A lone phenylalanine supplies the only aromatic ring in an otherwise mixed site of helices, loops and short stretches of strand on GreA, a transcription elongation factor from an Erysipelotrichaceae bacterium. The binder is an 84-residue miniprotein that lays two helices across this surface. Every structure here, and the effect of every mutation, is computed rather than measured.

Target sequence: MENNKFALTEQGYKIYKDELQHLITEVRPQVLEDIATARAFGDLSENADYDAARNKQSEVESRIAQLEHILNNCFIEELATTADVVSLGNFVQLLRVEDQVKVTYRILGSAEARPLENIISNKSPLALAILGKKVGDVATVRAPKPYNVEILHISTEEIR

Starting binder: SKIKAAIEKTIAYFEKEVEKFIAELTELLKALAVLKEMGDEEVMKLTSFEIKILIKNFKLAKKYFEDSMKKLKERLKEEEAAEQ

The predicted pose of the binder on its target:
Amino acid sequence: MENNKFALTEQGYKIYKDELQHLITEVRPQVLEDIATARAFGDLSENADYDAARNKQSEVESRIAQLEHILNNCFIEELATTADVVSLGNFVQLLRVEDQVKVTYRILGSAEARPLENIISNKSPLALAILGKKVGDVATVRAPKPYNVEILHISTEEIR
Amino acid sequence: SKIKAAIEKTIAYFEKEVEKFIAELTELLKALAVLKEMGDEEVMKLTSFEIKILIKNFKLAKKYFEDSMKKLKERLKEEEAAEQ
């Protein structure tokens, strides 16, 4: 059993809350109506329409449960308004020391992380190594395969 | 026949569900591989839970498909018997 809370930005919380409200007030009722409509006809094409409606119902209810879980187990952290040091919400350009590759990340909460889009959790080993550091600092990332990064640029805006 | 057409429609819809499942599962597995390399255990846990939900929903879709196909095949047998 875990007592950890998910960090969310205020914007991330609003996005999830708006999605949850939309699912409950608009999507769920429509899916229930679609199921009832598909069942009432008894036409042969109804089987595919009924399956589609039931599949959508399953997806909607699962998403609602997931969003409720995240929103009930989160705390809101404020985005940094400055870029003096690496902080939550910043875009950070890094140089991987070992292979001289430049990579840019944004640091957000765990529920907002998108690893394939270079949005990392503030609890990731990379974020833990660089949070609070300044441009020019070198940090050791304690990932499973450790490596070193130099902080090249910190921004509150997306880096081109 | 209308029953054969319904069978084809049901199969076509389920084939799209399979494609969607494979695409979504592949993306989640790619994300999980990146998270493992990064060592981000909390997001790995969230991603793993999302995979479990995806599999559960696909199992339901498969069950609905199997139920629909059983009914349609029974109706097809009845239609073919009536033509004799």

The first design carries E42G. In the binder's second helix, E42 hydrogen-bonds to target S110 and forms a salt bridge with target K123. Predicted affinity falls sharply, and the binder can no longer be placed reliably. Glycine offers neither interaction and tends to loosen helices, so both effects may contribute.

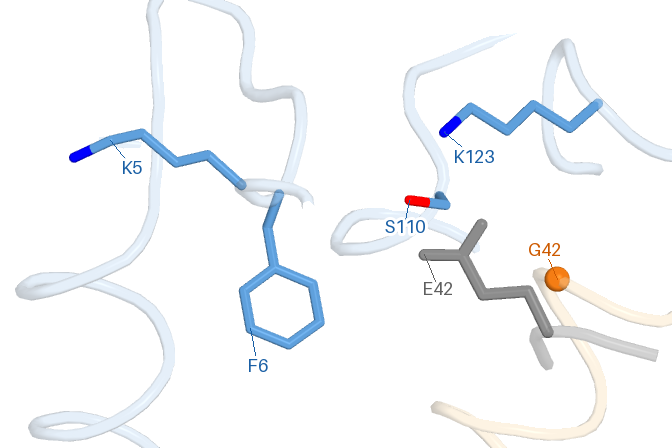
E42G near target S110 and K123, with the old side chain in gray, the new in orange and target residues in blue. Here and below, any dashes link polar atoms that lie close in one sampled model; the text counts only contacts that most of the models share.

The next design combines A31L, L35M and I53V. In the first helix, A31 rests against target L116 and L35 against target P115, while I53 in the second only grazes target S62. The combination is strongly disfavored by the calculation, leaving the binding mode uncertain. Leucine may crowd a space that suits alanine, though no mutation is tested alone.

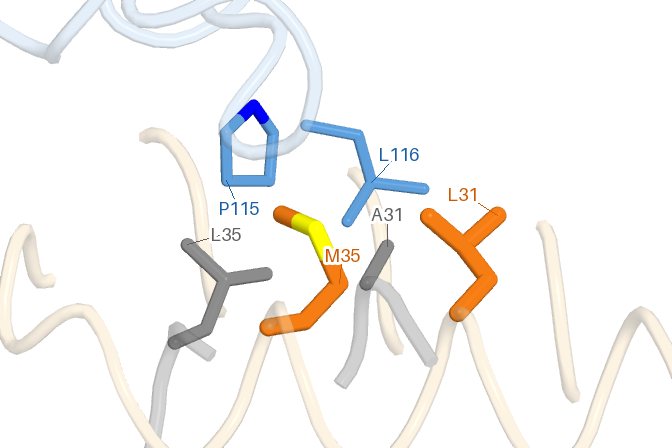
A31L and L35M beside target P115 and L116, overlaid on the earlier pose.

K9R, G39E and Y64A follow, again on the starting binder. K9 touches target A48 and pairs with target D49, G39 in the connecting loop skims target P125 and P144, and Y64 contacts target N55 and hydrogen-bonds to target R54. This design ranks far worse, with no dependable placement. Losing the loop's flexible glycine or the tyrosine's contacts could each be responsible.

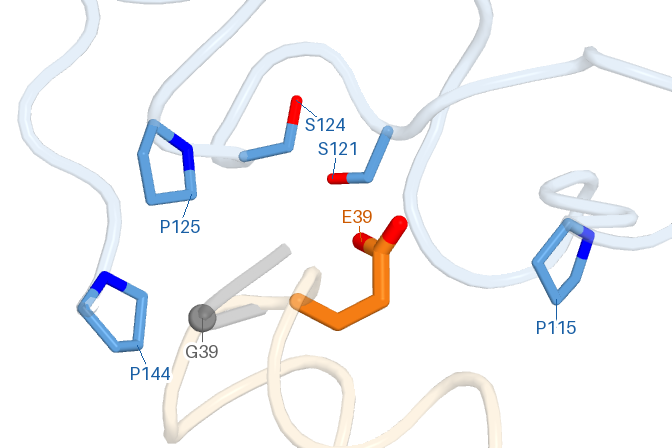
G39E near target S124, P125 and P144, overlaid on the earlier pose.

Another design pairs K20Y with Y64V, replacing the lysine that forms a salt bridge with target E59 and the tyrosine beside target R54 and N55. It is predicted to impair binding severely, and no convincing complex emerges. Tyrosine cannot supply the lysine's charge, and valine has no hydrogen-bonding group, so two polar links are probably lost together.

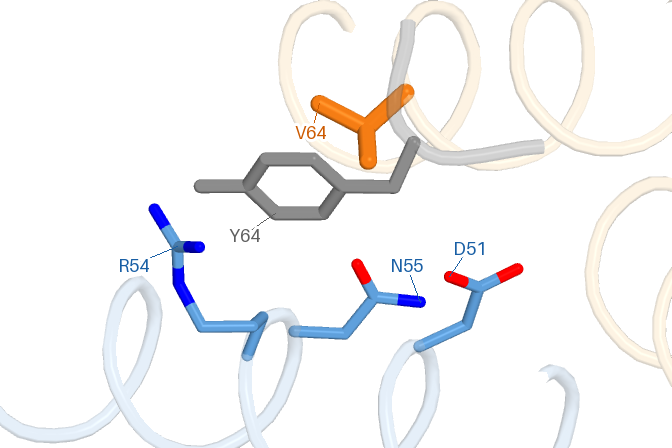
Y64V near target D51, R54 and N55, overlaid on the earlier pose.

Y13S and S68Y come next. Y13 covers target D51 and A52 and hydrogen-bonds to target N55, while S68 hydrogen-bonds to that same D51. Predicted affinity falls. The new Y68 reaches target N47 and L44, bonding to the latter's backbone, but S13 makes no lasting contact, and binder I3 and A6 leave L44. The new contacts apparently do not make up for those lost along the first helix.

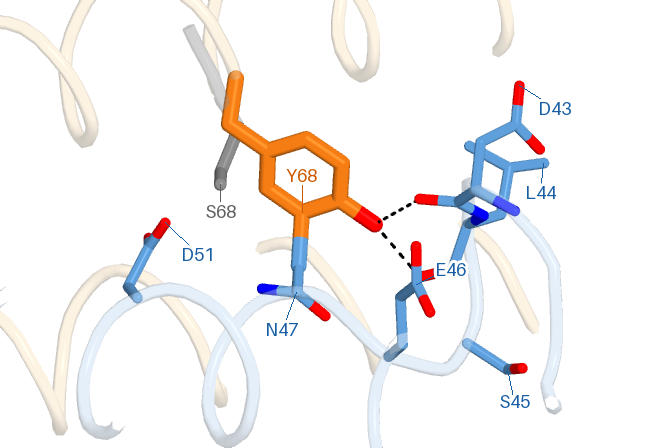
S68Y among target L44, N47 and D51.

K9Y and A61S change the lysine paired with target D49 and an alanine at the fringe of target N55. The design ranks much worse, and its orientation is unresolved. Losing the salt bridge is a plausible cause, although serine's weaker preference for helices may also count.

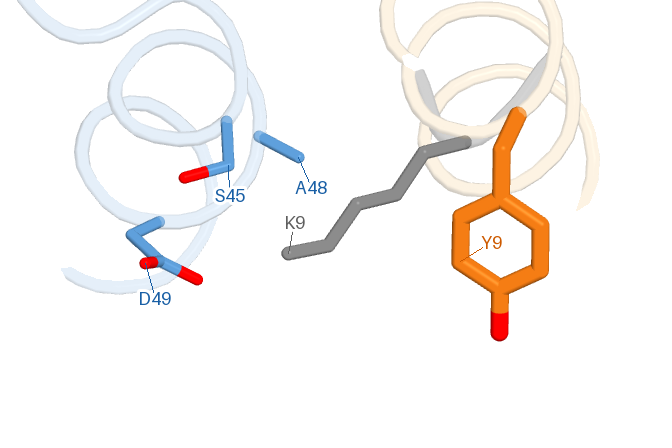
K9Y near target S45, A48 and D49, overlaid on the earlier pose.

L54N alters a second-helix leucine that has no persistent contact with the target. The mutation is predicted to diminish binding greatly, and the placement becomes unreliable. Contacts do not explain this, but the leucine may help hold the binder's own helices together.

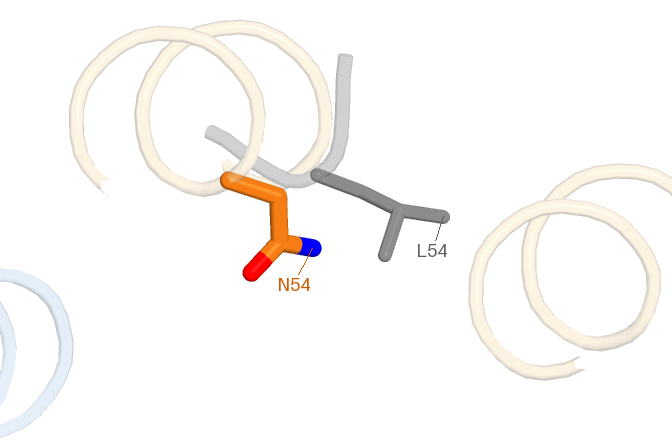
L54N overlaid on the earlier pose, with no target residue close enough to be drawn.

The starting binder next receives Y13L, S68T and L72N. Y13 lies over target D51 and A52 and bonds to target N55, S68 bonds to D51, and L72 brushes target L44 and N47. These mutations are predicted to improve binding, and all three pass into the best design so far.

L13 now touches target A48, D51 and A52, and T68 keeps the D51 hydrogen bond while reaching target E46, which N72 just grazes. Binder R75 gains a salt bridge with E46 and binder E17 settles against N55, while binder I3, A6 and R75 release L44. Leucine plausibly suits the small nonpolar patch formed by the two alanines, but the credit cannot be divided.

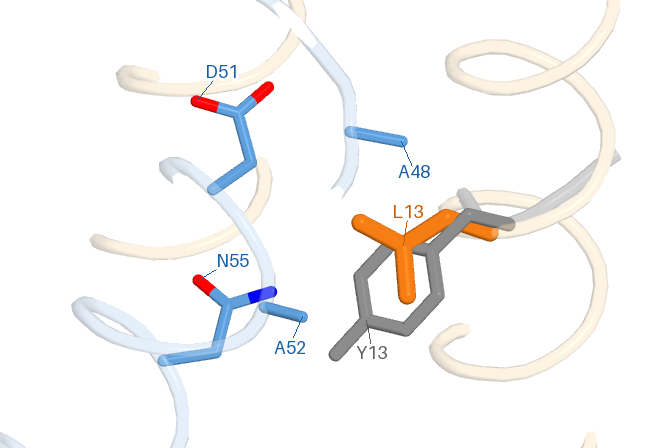
Y13L against target A48, D51, A52 and N55.

On this new background, L46F and E50D change a leucine that sits against target F6 and S110 and a glutamate just within reach of target Q66. The pair is heavily disfavored by the calculation, with no trustworthy binding mode. Either the larger ring or the shorter, less helix-friendly aspartate could be the cause.

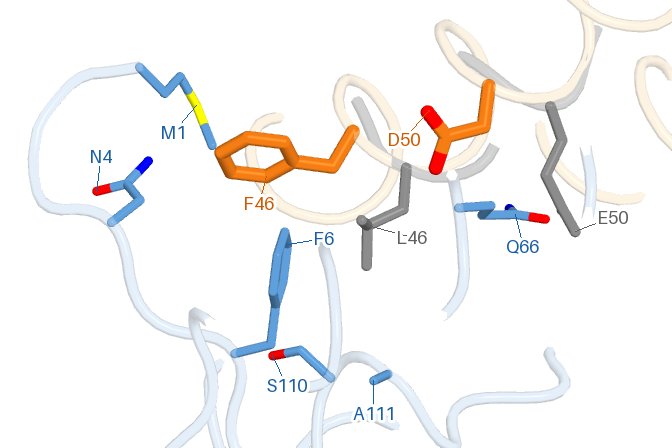
L46F and E50D near target F6, Q66, S110 and A111, overlaid on the earlier pose.

N57I and Y64F are then tried together. N57 touches target S58 and hydrogen-bonds to target S62, and Y64 now simply leans on target R54. Predicted affinity drops steeply, and the complex is poorly defined. Both mutations strip polar groups from side chains facing a polar helix, which probably suits it badly.

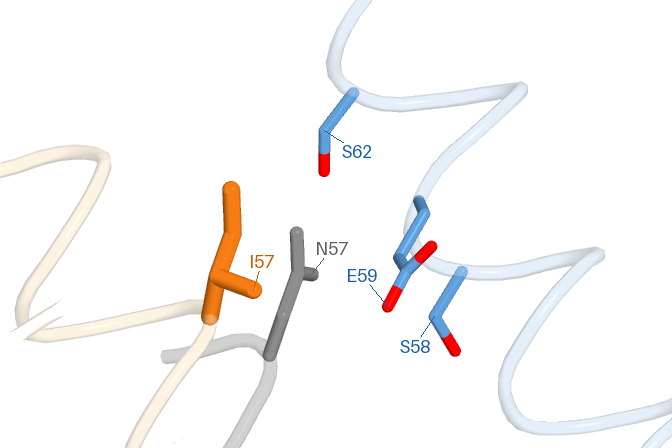
N57I near target S58, E59 and S62, overlaid on the earlier pose.

The next design has E17A, E27D and L46Q. E17 hydrogen-bonds to target N55 but lies near the like-charged target E59, E27 skims target L116, and L46 meets target F6 and S110. It ranks worse than the best design so far. A17 loses touch with the target, D27 stays marginal, Q46 retains only F6, and binder L13 leaves target A52. Binder N57 and Y64 gain hydrogen bonds, but these seem not to offset the lost N55 bond and a more polar neighbor for F6.

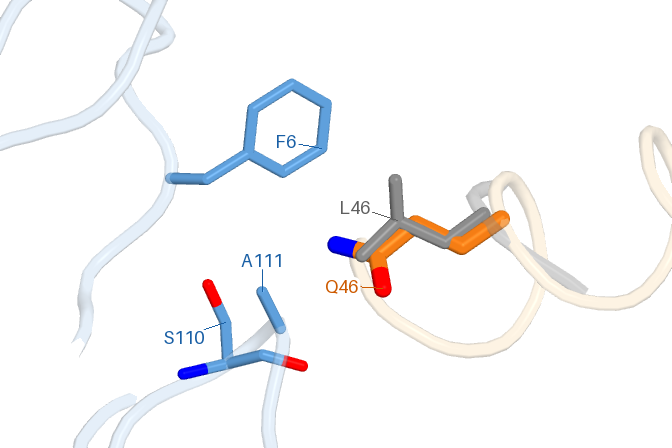
L46Q beside target F6, S110 and A111.

E17S, E42R and A61W replace the glutamates bonded to target N55 and S110, plus the small alanine near N55. They are predicted to impair binding drastically, leaving no credible placement. Arginine brings positive charge toward target K5 and K123, and tryptophan may be too bulky, so several causes are possible.

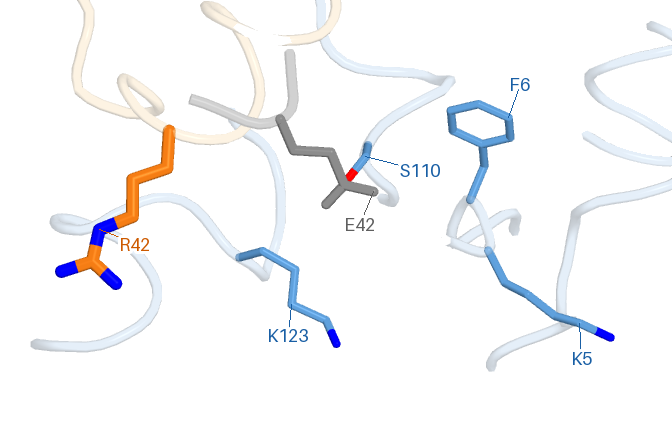
E42R near target K5, S110 and K123, overlaid on the earlier pose.

Another design carries E17R, L46G and R75Q. E17 bonds to target N55, L46 contacts target F6 and S110, and R75 touches target D43 and pairs with target E46. Predicted affinity falls a long way. R17 forms a salt bridge with target E59, but G46 makes no stable contact, Q75 moves to target L44, and binder T68 loses its bond to target D51. One new charge pair seems too little to repay losses at both ends of the site.

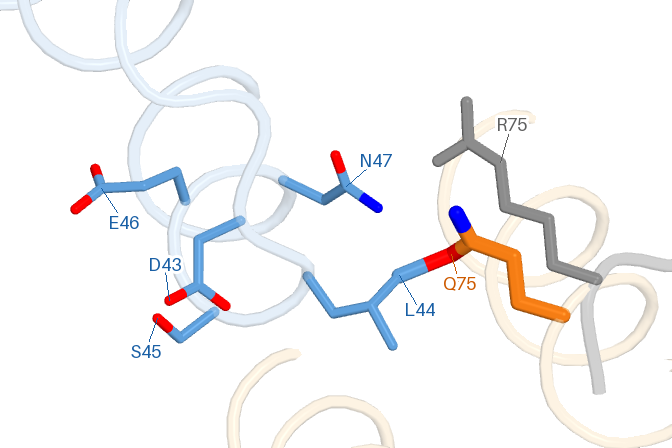
R75Q near target D43, L44 and E46.

N72A alone replaces an asparagine that only brushes target E46. It is strongly disfavored by the calculation. A72 rests on target L44 and binder Y64 bonds to target R54, while binder T68 loses its E46 contact and binder R75 its salt bridge. The asparagine may influence how this end of the helix sits, though its own slight contact hardly explains so large an effect.

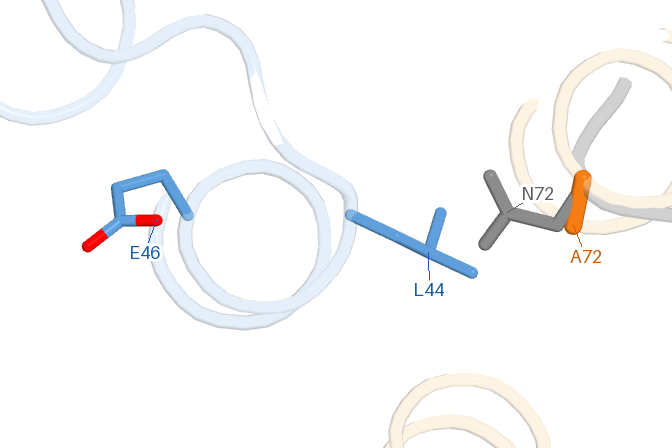
N72A near target L44 and E46.

L13F and E27D alter the leucine over target A48, D51 and A52 and the glutamate at the edge of target L116. The design ranks far worse. The binder shifts, F13 touches target A52 and N55, and binder E17 and T68 lose their packing against target N55 and E46, respectively. D27 remains peripheral, so the ring is the likelier cause, although it is not tested alone.

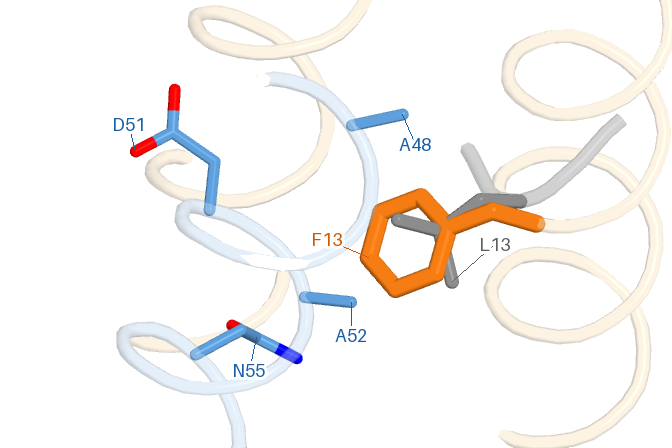
L13F near target A48, D51, A52 and N55.

Y64N replaces the tyrosine leaning on target R54. It is predicted to boost binding and joins the best design so far. N64 hydrogen-bonds to target N55, binder N57 adds contacts with target S58 and E59, and binder T68 meets target N47. A side chain that bonds with N55 appears to suit this polar stretch better than a ring resting on R54. The T68 contact and R75 salt bridge with target E46 disappear here too, so neither looks essential.

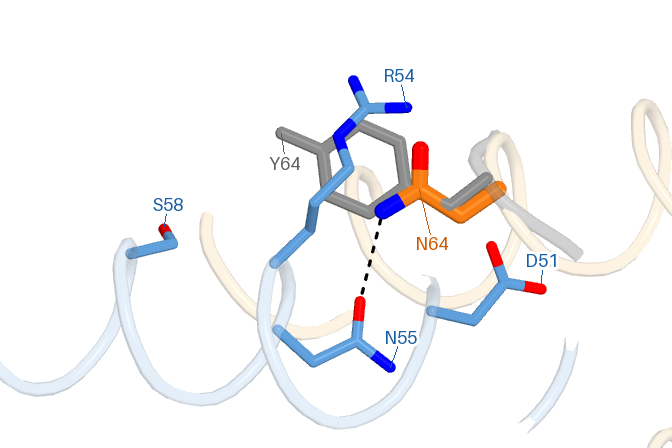
Y64N among target D51, R54, N55 and S58.

Building on that, L46F and N64R change the leucine touching target F6 and the asparagine bonded to target N55. Predicted affinity rises, and both mutations are kept. F46 contacts target F6, I70 and A111, plausibly filling a hydrophobic patch more fully. R64 hydrogen-bonds to target N55 and S58, despite lying against the like-charged target R54. Binder L13 gives up target D51 and A52, and binder N57 loses its bond to S58. Neither mutation is isolated, but the earlier result with L46F evidently depended on E50D or on the surrounding sequence.

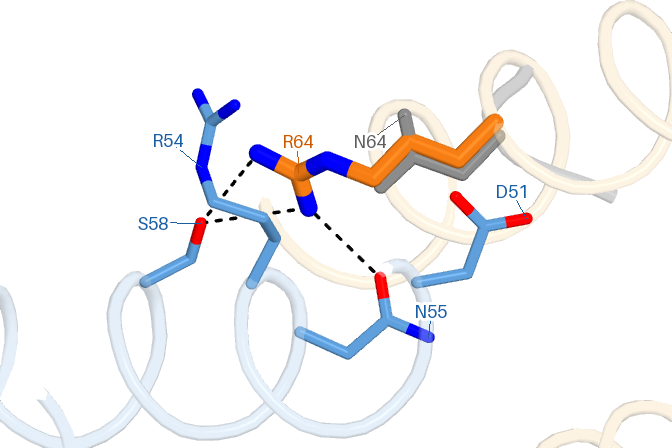
N64R among target D51, R54, N55 and S58.

This design is the best overall, ranking far better than the start with a confidently predicted interface. It carries Y13L, L46F, Y64R, S68T and L72N.

Final binder: SKIKAAIEKTIALFEKEVEKFIAELTELLKALAVLKEMGDEEVMKFTSFEIKILIKNFKLAKKRFEDTMKKNKERLKEEEAAEQ

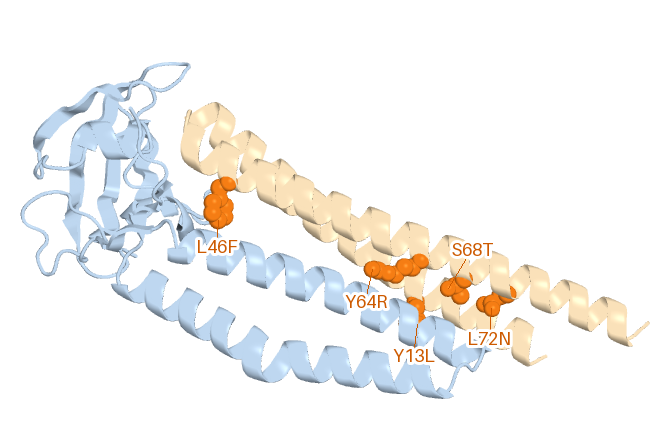
The final complex, with the target in pale blue, the binder in pale orange and side chains that differ from the start as orange spheres.

The predictions favor a binder that is nonpolar over the target's hydrophobic patches and polar along its helix. On the nonpolar side, that means a large hydrophobic residue at binder position 46 for target F6, I70 and A111, leucine at 13 for target A48, and the original A31, V34, L35 and M38 against target P115, L116 and I120. On the polar side, it means lysines at binder positions 9 and 20 for target D49 and E59, glutamate at 42 for target S110, and hydrogen-bonding side chains at 17, 57, 64 and 68 for target N55, S58, S62 and D51.

Single mutations argue against glycine at binder position 42, asparagine at 54 and alanine at 72. With less certainty, because the mutations come in groups, the predictions also discourage serine or phenylalanine at 13, glycine or glutamine at 46, purely nonpolar residues at 57 and 64, and loss of either lysine's charge.